# Designing a minibinder against a Shouchella UPF0178 protein

The target is SAMN05421737_10767, a UPF0178 protein from Shouchella. The site is a mostly helical surface that mixes leucines and alanines with tyrosines and charged side chains.

Target sequence: MGTKRNQIVYVDADSCPVKEEIISLCETYECDVVFVCSYAHDLNAPAHIKIVQVDCHKEAVDLYILAAVKETDVCVTQDYGLASLLLMKGVYVVSPRGHRYDEKTMDEMLQSRYLSQKERRSGKKVRGGPKKFTAIERDRFKQNLASLLDGE

Starting binder, 91 residues: MRRARYRRRVRVDEGFPDRRARARFLREQRPEDPAGAAAVLLALKFSERPGPPSVTAESARADGVLRVRTSGELRRPDGSVERVDVEIEVQ

Folding the sequences together gives this model.
């Protein structure tokens, strides 16, 4: 069975800090890349990069990616709900912070996020403020995405 | 321009409590059913537990274009209700 379709890397672009790294790696590995964003965002990319703009609804980006992916594609996202469904479709999922999602740990991550949200509403102490994106995370992301694309 | 009406309608009345429940629901929707996947995604994002219906999703494919529309009302974790009416097209 021949396939005419290259592996595609779909990017949830509204909150992605590693767009340049994705573009460079996909050029190196000759993979197609699609940035999906709401059109409330102004996204700059080289002319040959495909950009899909969807409605301003937050969920439209996720819906587009979920509907467009095929088995063995790659998605870059921080959304655990989306990642959980993509994994069930056989899609490889990487966080911009560099970790790969897998099904075994996904239920634990979703449960932990649920409990944190519940604790915030109960008035219990809430951990942390915004986390800065670090050079170590950027390097980890590049290594993990490259490893995924090379295994094709 | 041809129009094919793929009349798949999926209703999600409640969120899913864990990965196994989601997997079971998706297997029942068939692997290529984008309406089922869309409905589950929205239930996960808007409802953490059972509540009143209702998100429905439908999909249609014509001339190489997949169209997915989702509509309904979803309860967020903070108790608020959000009306959803989103349509996307995928080549």
């Amino acid at each position: 069975m021949g396939t005419k379709r290259n592996q595609i890397v779909y990017v949830d672009a509204d909150s992605c800090p590693v767009k340049e790294e994705i573009i460079s790696l996909c050029e190196t590995y000759e993979c197609d890349v699609v940035f999906v964003c709401s059109y409330a965002h102004d996204l700059n990319a080289p002319a040959h990069i495909k950009i899909v703009q969807v409605d301003c609804h937050k969920e439209a980006v996720d819906l587009y990616i979920l509907a467009a992916v095929k088995e063995t594609d790659v998605c870059v996202t921080q959304d655990y709900g989306l990642a959980s469904l993509l994994l069930m479709k056989g899609v490889y999922v990487v966080s911009p912070r560099g970790h790969r999602y897998d099904e075994k740990t996904m239920d634990e991550m979703l449960q932990s996020r649920y409990l944190s949200q519940k604790e915030r509403r109960s008035g219990k102490k809430v951990r942390g403020g915004p986390k800065k994106f670090t050079a170590i995370e950027r390097d980890r992301f590049k290594q993990n995405l490259a490893s995924l694309l090379d295994g094709e | 321009m041809r129009r094919a009406r793929y009349r798949r309608r999926v209703r999600v009345d409640e969120g899913f409590p864990d990965r196994r429940a989601r997997a079971r629901f998706l297997r029942e929707q068939r692997p290529e059913d984008p309406a089922g996947a869309a409905a589950v995604l929205l239930a996960l994002k808007f409802s953490e537990r059972p509540g009143p219906p209702s998100v429905t999703a439908e999909s249609a494919r014509a001339d190489g274009v997949l169209r997915v529309r989702t509509s309904g009302e979803l309860r967020r974790p903070d108790g608020s209700v959000e009306r959803v009416d989103v349509e996307i097209e995928v080549q």

The binder presents two helices and a strand. On helix 1, R22 pairs with target D107. On helix 2, L41 lies against target L63, L66, L82 and L85, while K45 forms salt bridges with target D62 and D79. Strand 4 runs along target A60, L63 and Y64.

All structures and binding effects here come from computation, not experiment. Each mutant is built on, and compared with, the best design so far. Mutations always refer to the binder.

## F46L/E48Q/P77L

Q: What do F46L/E48Q in helix 2 and P77L in a loop do?

A: Predicted affinity probably decreases, so the starting design stays. F46 rests against target E59, whereas the smaller leucine finds no lasting contact. Residue 48 goes from grazing target Y114 and Q117 to grazing only Q117, and L77 brushes target R121, where the proline was packed. Looser packing may be the cost.

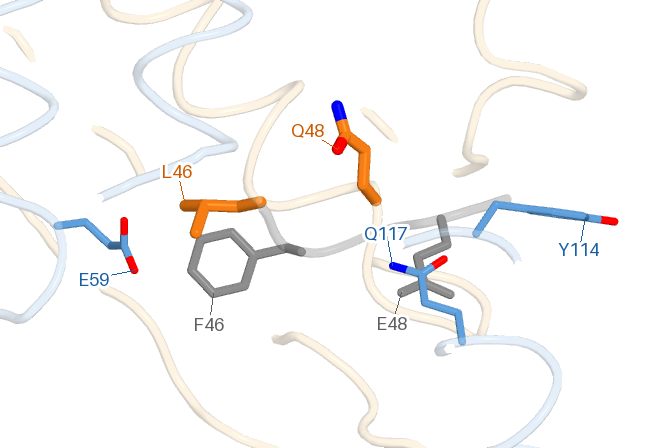
E48Q and F46L near target E59, Y114 and Q117, with old side chains gray, new ones orange and target residues blue. These views use one predicted model apiece and draw its polar contacts as dashes; the text follows the consensus of the predictions, so the two can differ.

## G15P/A37G

Q: How does the binder fare with G15P in a loop and A37G in helix 2?

A: Predicted affinity increases, and both mutations carry forward. G15 has no stable contact, but proline settles against target Y114 and Q117. Its ring suits an aromatic neighbor and may also stiffen the loop. G37 only skims target L66, which alanine packed against, and binder L44 loses target L85. The proline is a plausible source of the gain, though neither mutation is tested alone.

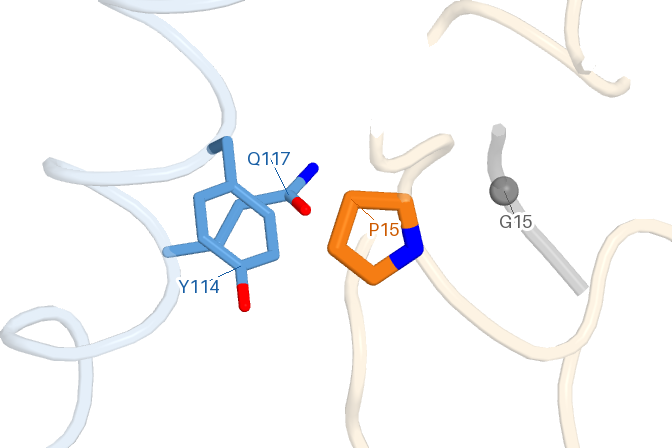
G15P beside target Y114 and Q117, with the old binder overlaid on the new pose.

## A38L/T56S

Q: What happens with A38L in helix 2 and T56S in strand 2?

A: Predicted affinity decreases sharply. A38 lightly touches target L63 and L66, and T56 has no regular partner. The mutant cannot be placed reliably on the target, leaving no new contacts to explain the drop.

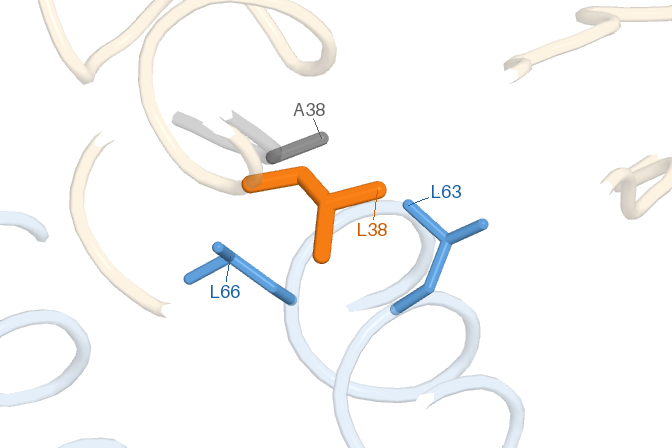
A38L with target L63 and L66.

## G37A/A38L

Q: And if A38L is paired with G37A?

A: Again, predicted affinity decreases steeply, and the binding position is uncertain. Both original residues sit at the edge of contact with target L66. Enlarging them together could crowd that spot, but this would not explain the previous mutant, which kept G37.

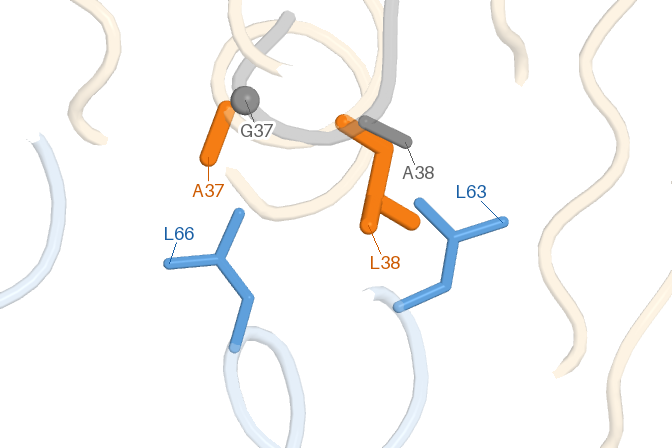
A38L and G37A by target L63 and L66.

## A38L/P53V/E89A

Q: What about A38L with P53V in strand 2 and E89A in strand 4?

A: Predicted affinity increases, making this the best design so far, with G15P/A37G retained. L38 now packs against target L63, L66 and A67, a good hydrophobic match. Binder R19 gains a hydrogen bond to target Q111, and binder L41 and L44 reach target G81, although P15 and L26 lose some packing.

Residue 53 makes no consistent contact before or after, and residue 89 still just grazes target Y64. Since A38L fared badly with other partners, P53V or E89A may help the fold accommodate it. The gain belongs to the combination.

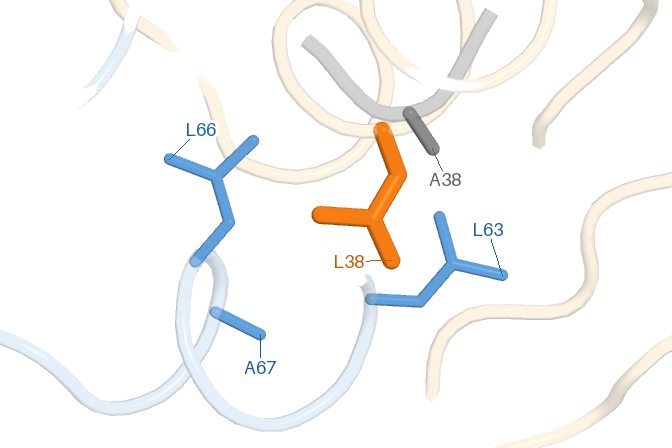
A38L with target L63, L66 and A67.

## F16Y/R19P/F46W

Q: How does F16Y/R19P/F46W, spanning a loop and both helices, compare?

A: It decreases predicted affinity. R19 had a salt bridge to target D107 and a hydrogen bond to Q111. Proline can make neither and leans on target Y114 instead. Y16 and W46 lose the faint contacts the phenylalanines had with target Y114 and E59. Binder R22 also lets go of target S84 and L110, and new contacts from binder R27 and K45 apparently do not compensate.

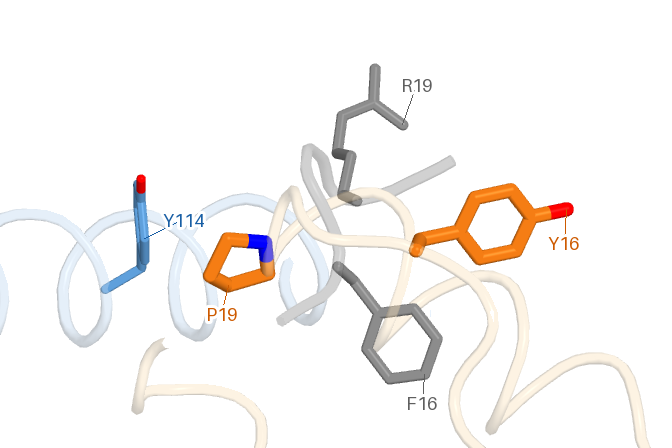
R19P and F16Y near target Y114, with the old binder superimposed on the new pose.

## A89V/V90L

Q: What follows from enlarging two strand 4 residues with A89V/V90L?

A: A large decrease in predicted affinity. Local contacts hardly explain it: L90 covers target Y64, A67 and A68 just as valine did, and residue 89 still skims Y64. Binder I88 gains packing, but binder L41 and L44 lose target G81, and R22 loses target L110. The extra bulk may alter how the helices sit.

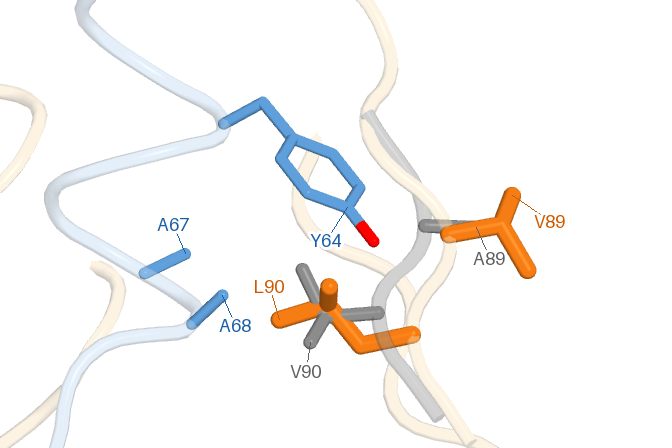
V90L and A89V alongside target Y64, A67 and A68.

## R19S/L38I/V86M

Q: Where does R19S/L38I/V86M leave the design?

A: Predicted affinity decreases. Serine touches target L110 but gives up the arginine's bonds to D107 and Q111. Isoleucine, branched closer to the backbone than leucine, keeps target L63 and loses L66 and A67. M86 meets the same target residues as valine, H57, A60 and L63, so the other two mutations are likelier causes.

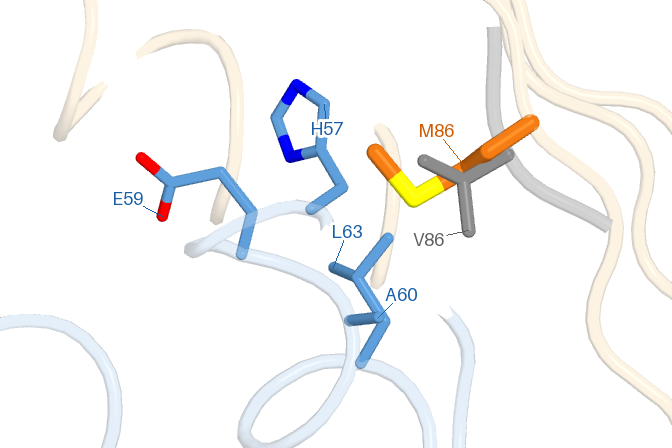
V86M among target H57, E59, A60 and L63.

## R19G/L38I/K45P

Q: What if L38I comes with R19G and K45P?

A: Predicted affinity decreases greatly. I38 again holds only target L63, and G19 and P45 make no dependable contacts. That removes the salt bridges to target D107, D62 and D79. Proline may also distort helix 2, since it cannot donate a backbone hydrogen bond.

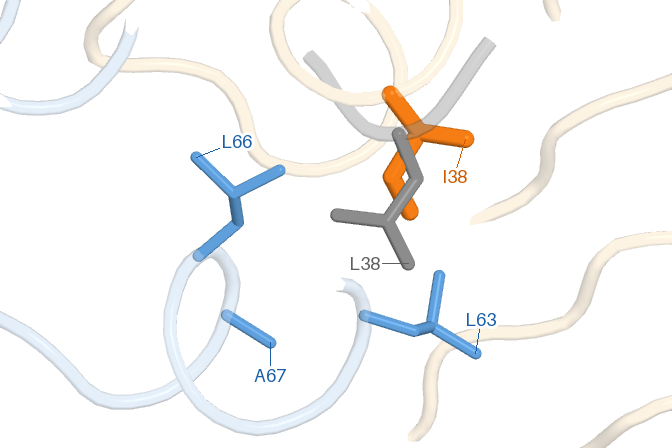
L38I with target L63, L66 and A67.

## R19Q/R22E/A89L

Q: What is the effect of R19Q/R22E in helix 1 together with A89L?

A: The mutations decrease predicted affinity. Q19 rests on target L110, Q111 and Y114 but has no charge to pair with D107. R22 was hydrogen bonded to target S84 and the Y80 backbone, and lay against L110. The shorter, negative glutamate keeps none of this, and is a poor donor for a backbone carbonyl. L89 remains marginal at target Y64.

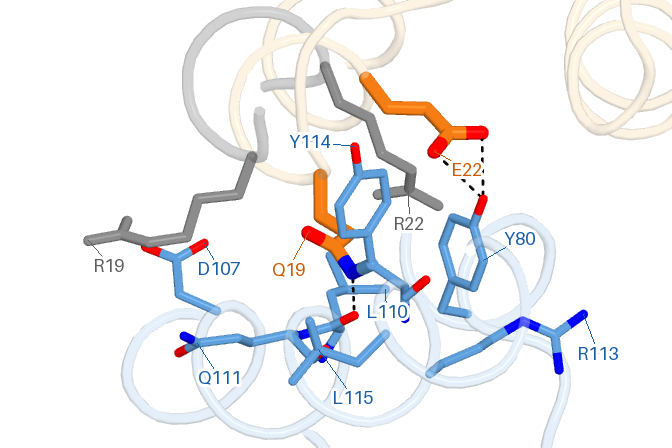
R19Q and R22E with target residues including Y80, D107, L110, Q111 and Y114.

## L41H/L44A/L66V

Q: How do L41H/L44A in helix 2 and L66V in strand 3 play out?

A: Predicted affinity decreases heavily, and no trustworthy complex emerges. L41 had nestled among target D62, L63, L66, G81, L82 and L85, a largely oily patch that probably suits polar histidine poorly. Alanine also shortens the side chain that met target G81, while binder L66 only brushed target A67. Their separate effects are unknown.

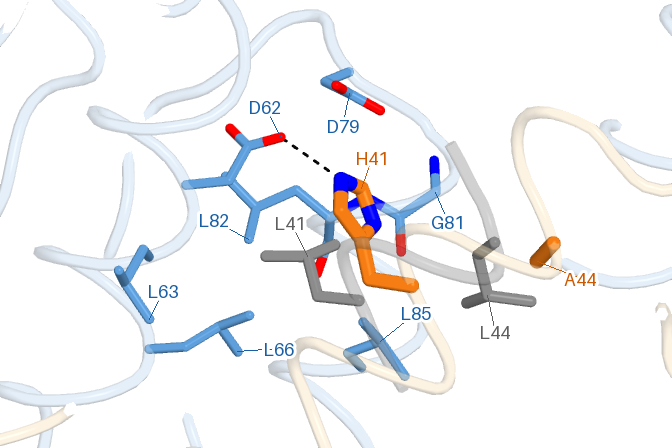
L41H and L44A with target residues including L63, L66, G81, L82 and L85.

## R22V/K45V

Q: What does placing valine in both helices, R22V/K45V, do?

A: The decrease in predicted affinity is large, with no clear binding position. Valine's side chain can supply neither R22's hydrogen bonds to target Y80 and S84 nor K45's salt bridges to target D62 and D79. Losing both polar anchors is a reasonable explanation.

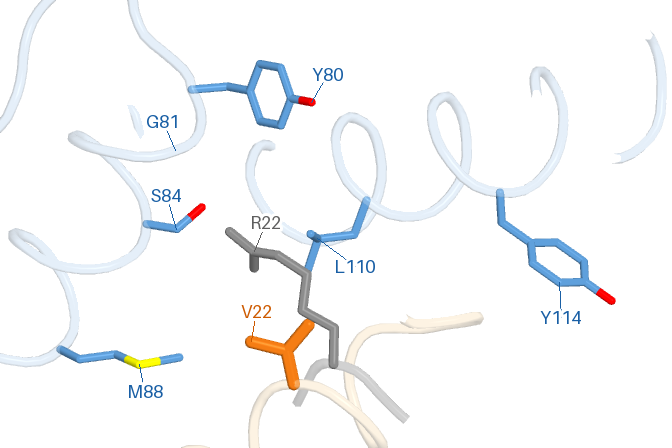
R22V with target residues including Y80, S84 and L110.

## R22Q/L26I/L42P

Q: How does the design respond to R22Q/L26I in helix 1 and L42P in helix 2?

A: Predicted affinity decreases markedly, and the docking is unreliable. Glutamine can hydrogen bond but lacks arginine's reach and charge. L26 only skimmed target S84, L85 and M88. L42 packed against target E59, and a proline there could kink the helix right beside binder L41.

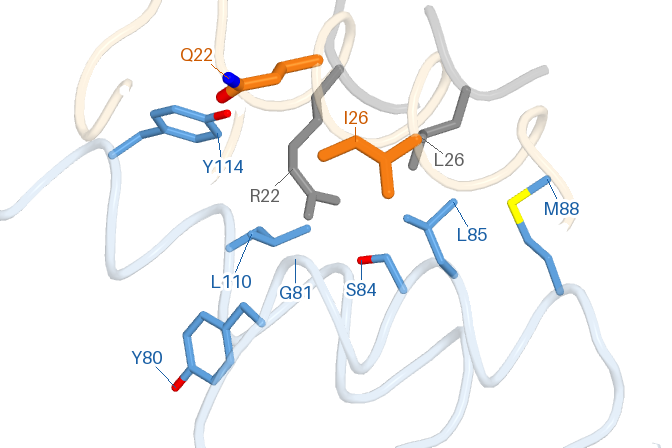
R22Q and L26I near target Y80, S84, L85 and M88, with the mutant overlaid on the earlier design's pose.

## R22V/K45Q/V90R

Q: What comes of R22V/K45Q/V90R?

A: Predicted affinity decreases by a wide margin, and the binder shifts on the target. V22 merely brushes target L110, without the arginine's hydrogen bonds. Neutral Q45 grazes target E59 and D79, and the salt bridges are gone. R90 hardly meets target A67 and A68 and leaves Y64, consistent with a long charged side chain fitting that nonpolar patch poorly.

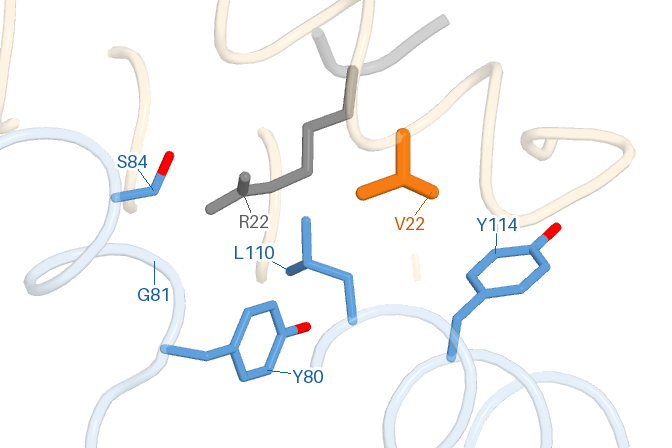
R22V with target Y80, G81, S84, L110 and Y114.

## K45Y/D85T/V90F

Q: What about K45Y in helix 2 plus D85T/V90F in strand 4?

A: Here predicted affinity decreases sharply, and the complex is too uncertain to interpret. Tyrosine removes the positive charge facing target D62 and D79, and phenylalanine may be too bulky for valine's place by target Y64, A67 and A68. Binder D85 had no persistent contact to lose.

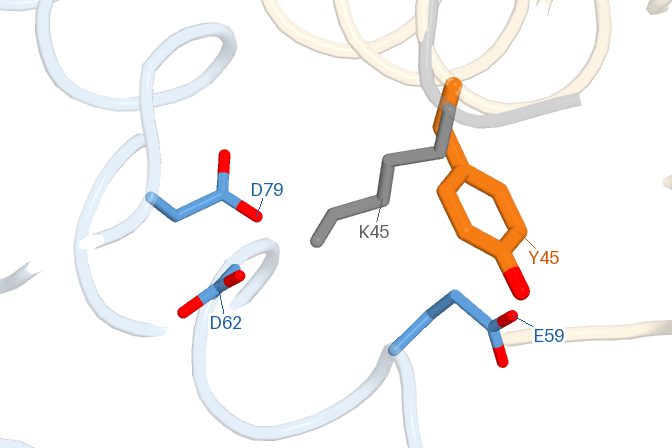
K45Y by target E59, D62 and D79, with the mutant placed on the earlier design's pose.

## F16A/D18Q

Q: What do the loop mutations F16A/D18Q do?

A: They bring a steep decrease in predicted affinity, with no convincing placement of the binder. F16 and D18 only graze target Y114, so their contacts do not explain it. They might instead support the loop leading into helix 1.

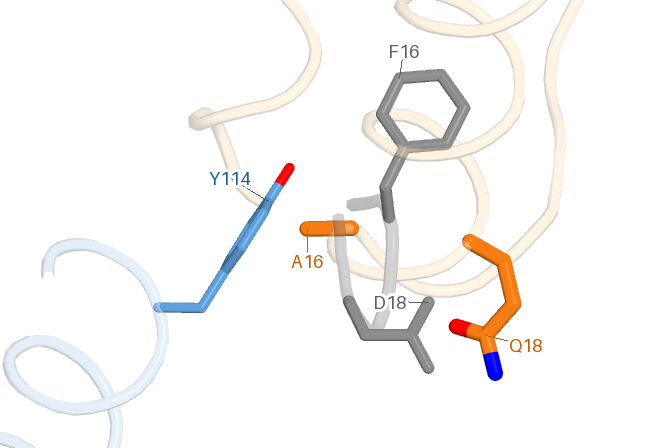
D18Q and F16A near target Y114, with the mutant superimposed on the earlier design's pose.

## D18F/L42H/L44D

Q: How does D18F in the loop fare with L42H/L44D in helix 2?

A: Predicted affinity decreases greatly. F18 trades a faint touch on target Y114 for packing against S84, M106, D107 and L110, and D44 exchanges target G81 for a salt bridge to R113. However, H42 leaves target E59, and binder R22, V40 and L41 lose target L110, L85 and G81, respectively. The new contacts seem to come at the expense of established packing.

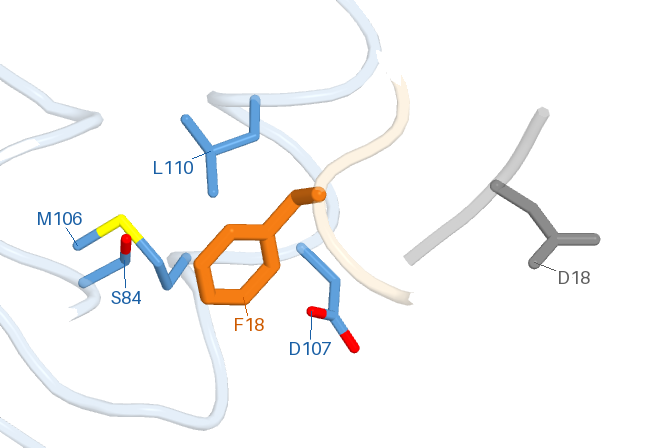
D18F with target S84, M106, D107 and L110, with the old binder overlaid on the new pose.

## R19Y/L26G

Q: What happens to helix 1's design with R19Y/L26G?

A: Predicted affinity decreases strongly as the binder moves to a different position. Y19 lies against target S84, E103, M106 and D107, but without arginine's salt bridge or its bond to Q111. G26 loses leucine's light contacts and may loosen the helix. Binder V40 slips off target L85, and L41 and L44 off target G81.

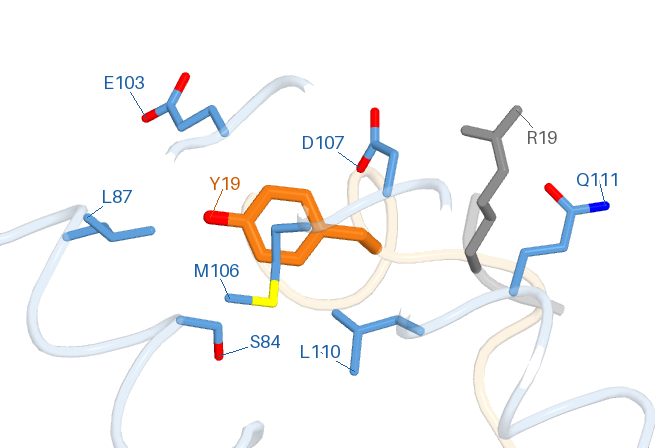
R19Y with target residues including S84, E103, M106 and D107.

## The final design

The best design overall carries G15P/A37G/A38L/P53V/E89A. Its predicted affinity is far higher than that of the starting binder, and its interface is modelled with confidence.

Final sequence: MRRARYRRRVRVDEPFPDRRARARFLREQRPEDPAGGLAVLLALKFSERPGPVSVTAESARADGVLRVRTSGELRRPDGSVERVDVEIAVQ

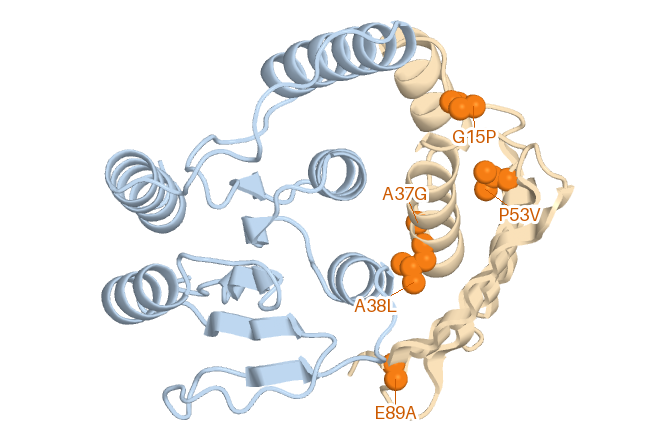
The final complex, with the target pale blue, the binder pale orange and side chains that differ from the start as orange spheres.

## What this target wants from a binder

The predictions favor a hydrophobic face on helix 2. Binder L41 sits at its center, against target L63, L66, L82 and L85, supported by V40, L42 and L44. Leucine at 38 extends it to target A67 and covers more than isoleucine, though it comes with a predicted gain only alongside P53V/E89A. On strand 4, V86 packs by target H57, A60 and L63, and compact V90 by target Y64, A67 and A68.

Around that core, they favor long, positive side chains: binder K45 for target D62 and D79, R19 for target D107 and Q111, and R22 for target S84 and the Y80 backbone. Binder E48 adds the opposite pairing, with target R113.

The predictions disfavor removing those positive charges, putting proline or polar residues into helix 2's hydrophobic face, adding bulk at 89 and 90, and replacing F16 and D18 together. Because the mutations came in groups, these patterns are firmer than the verdict on any single substitution.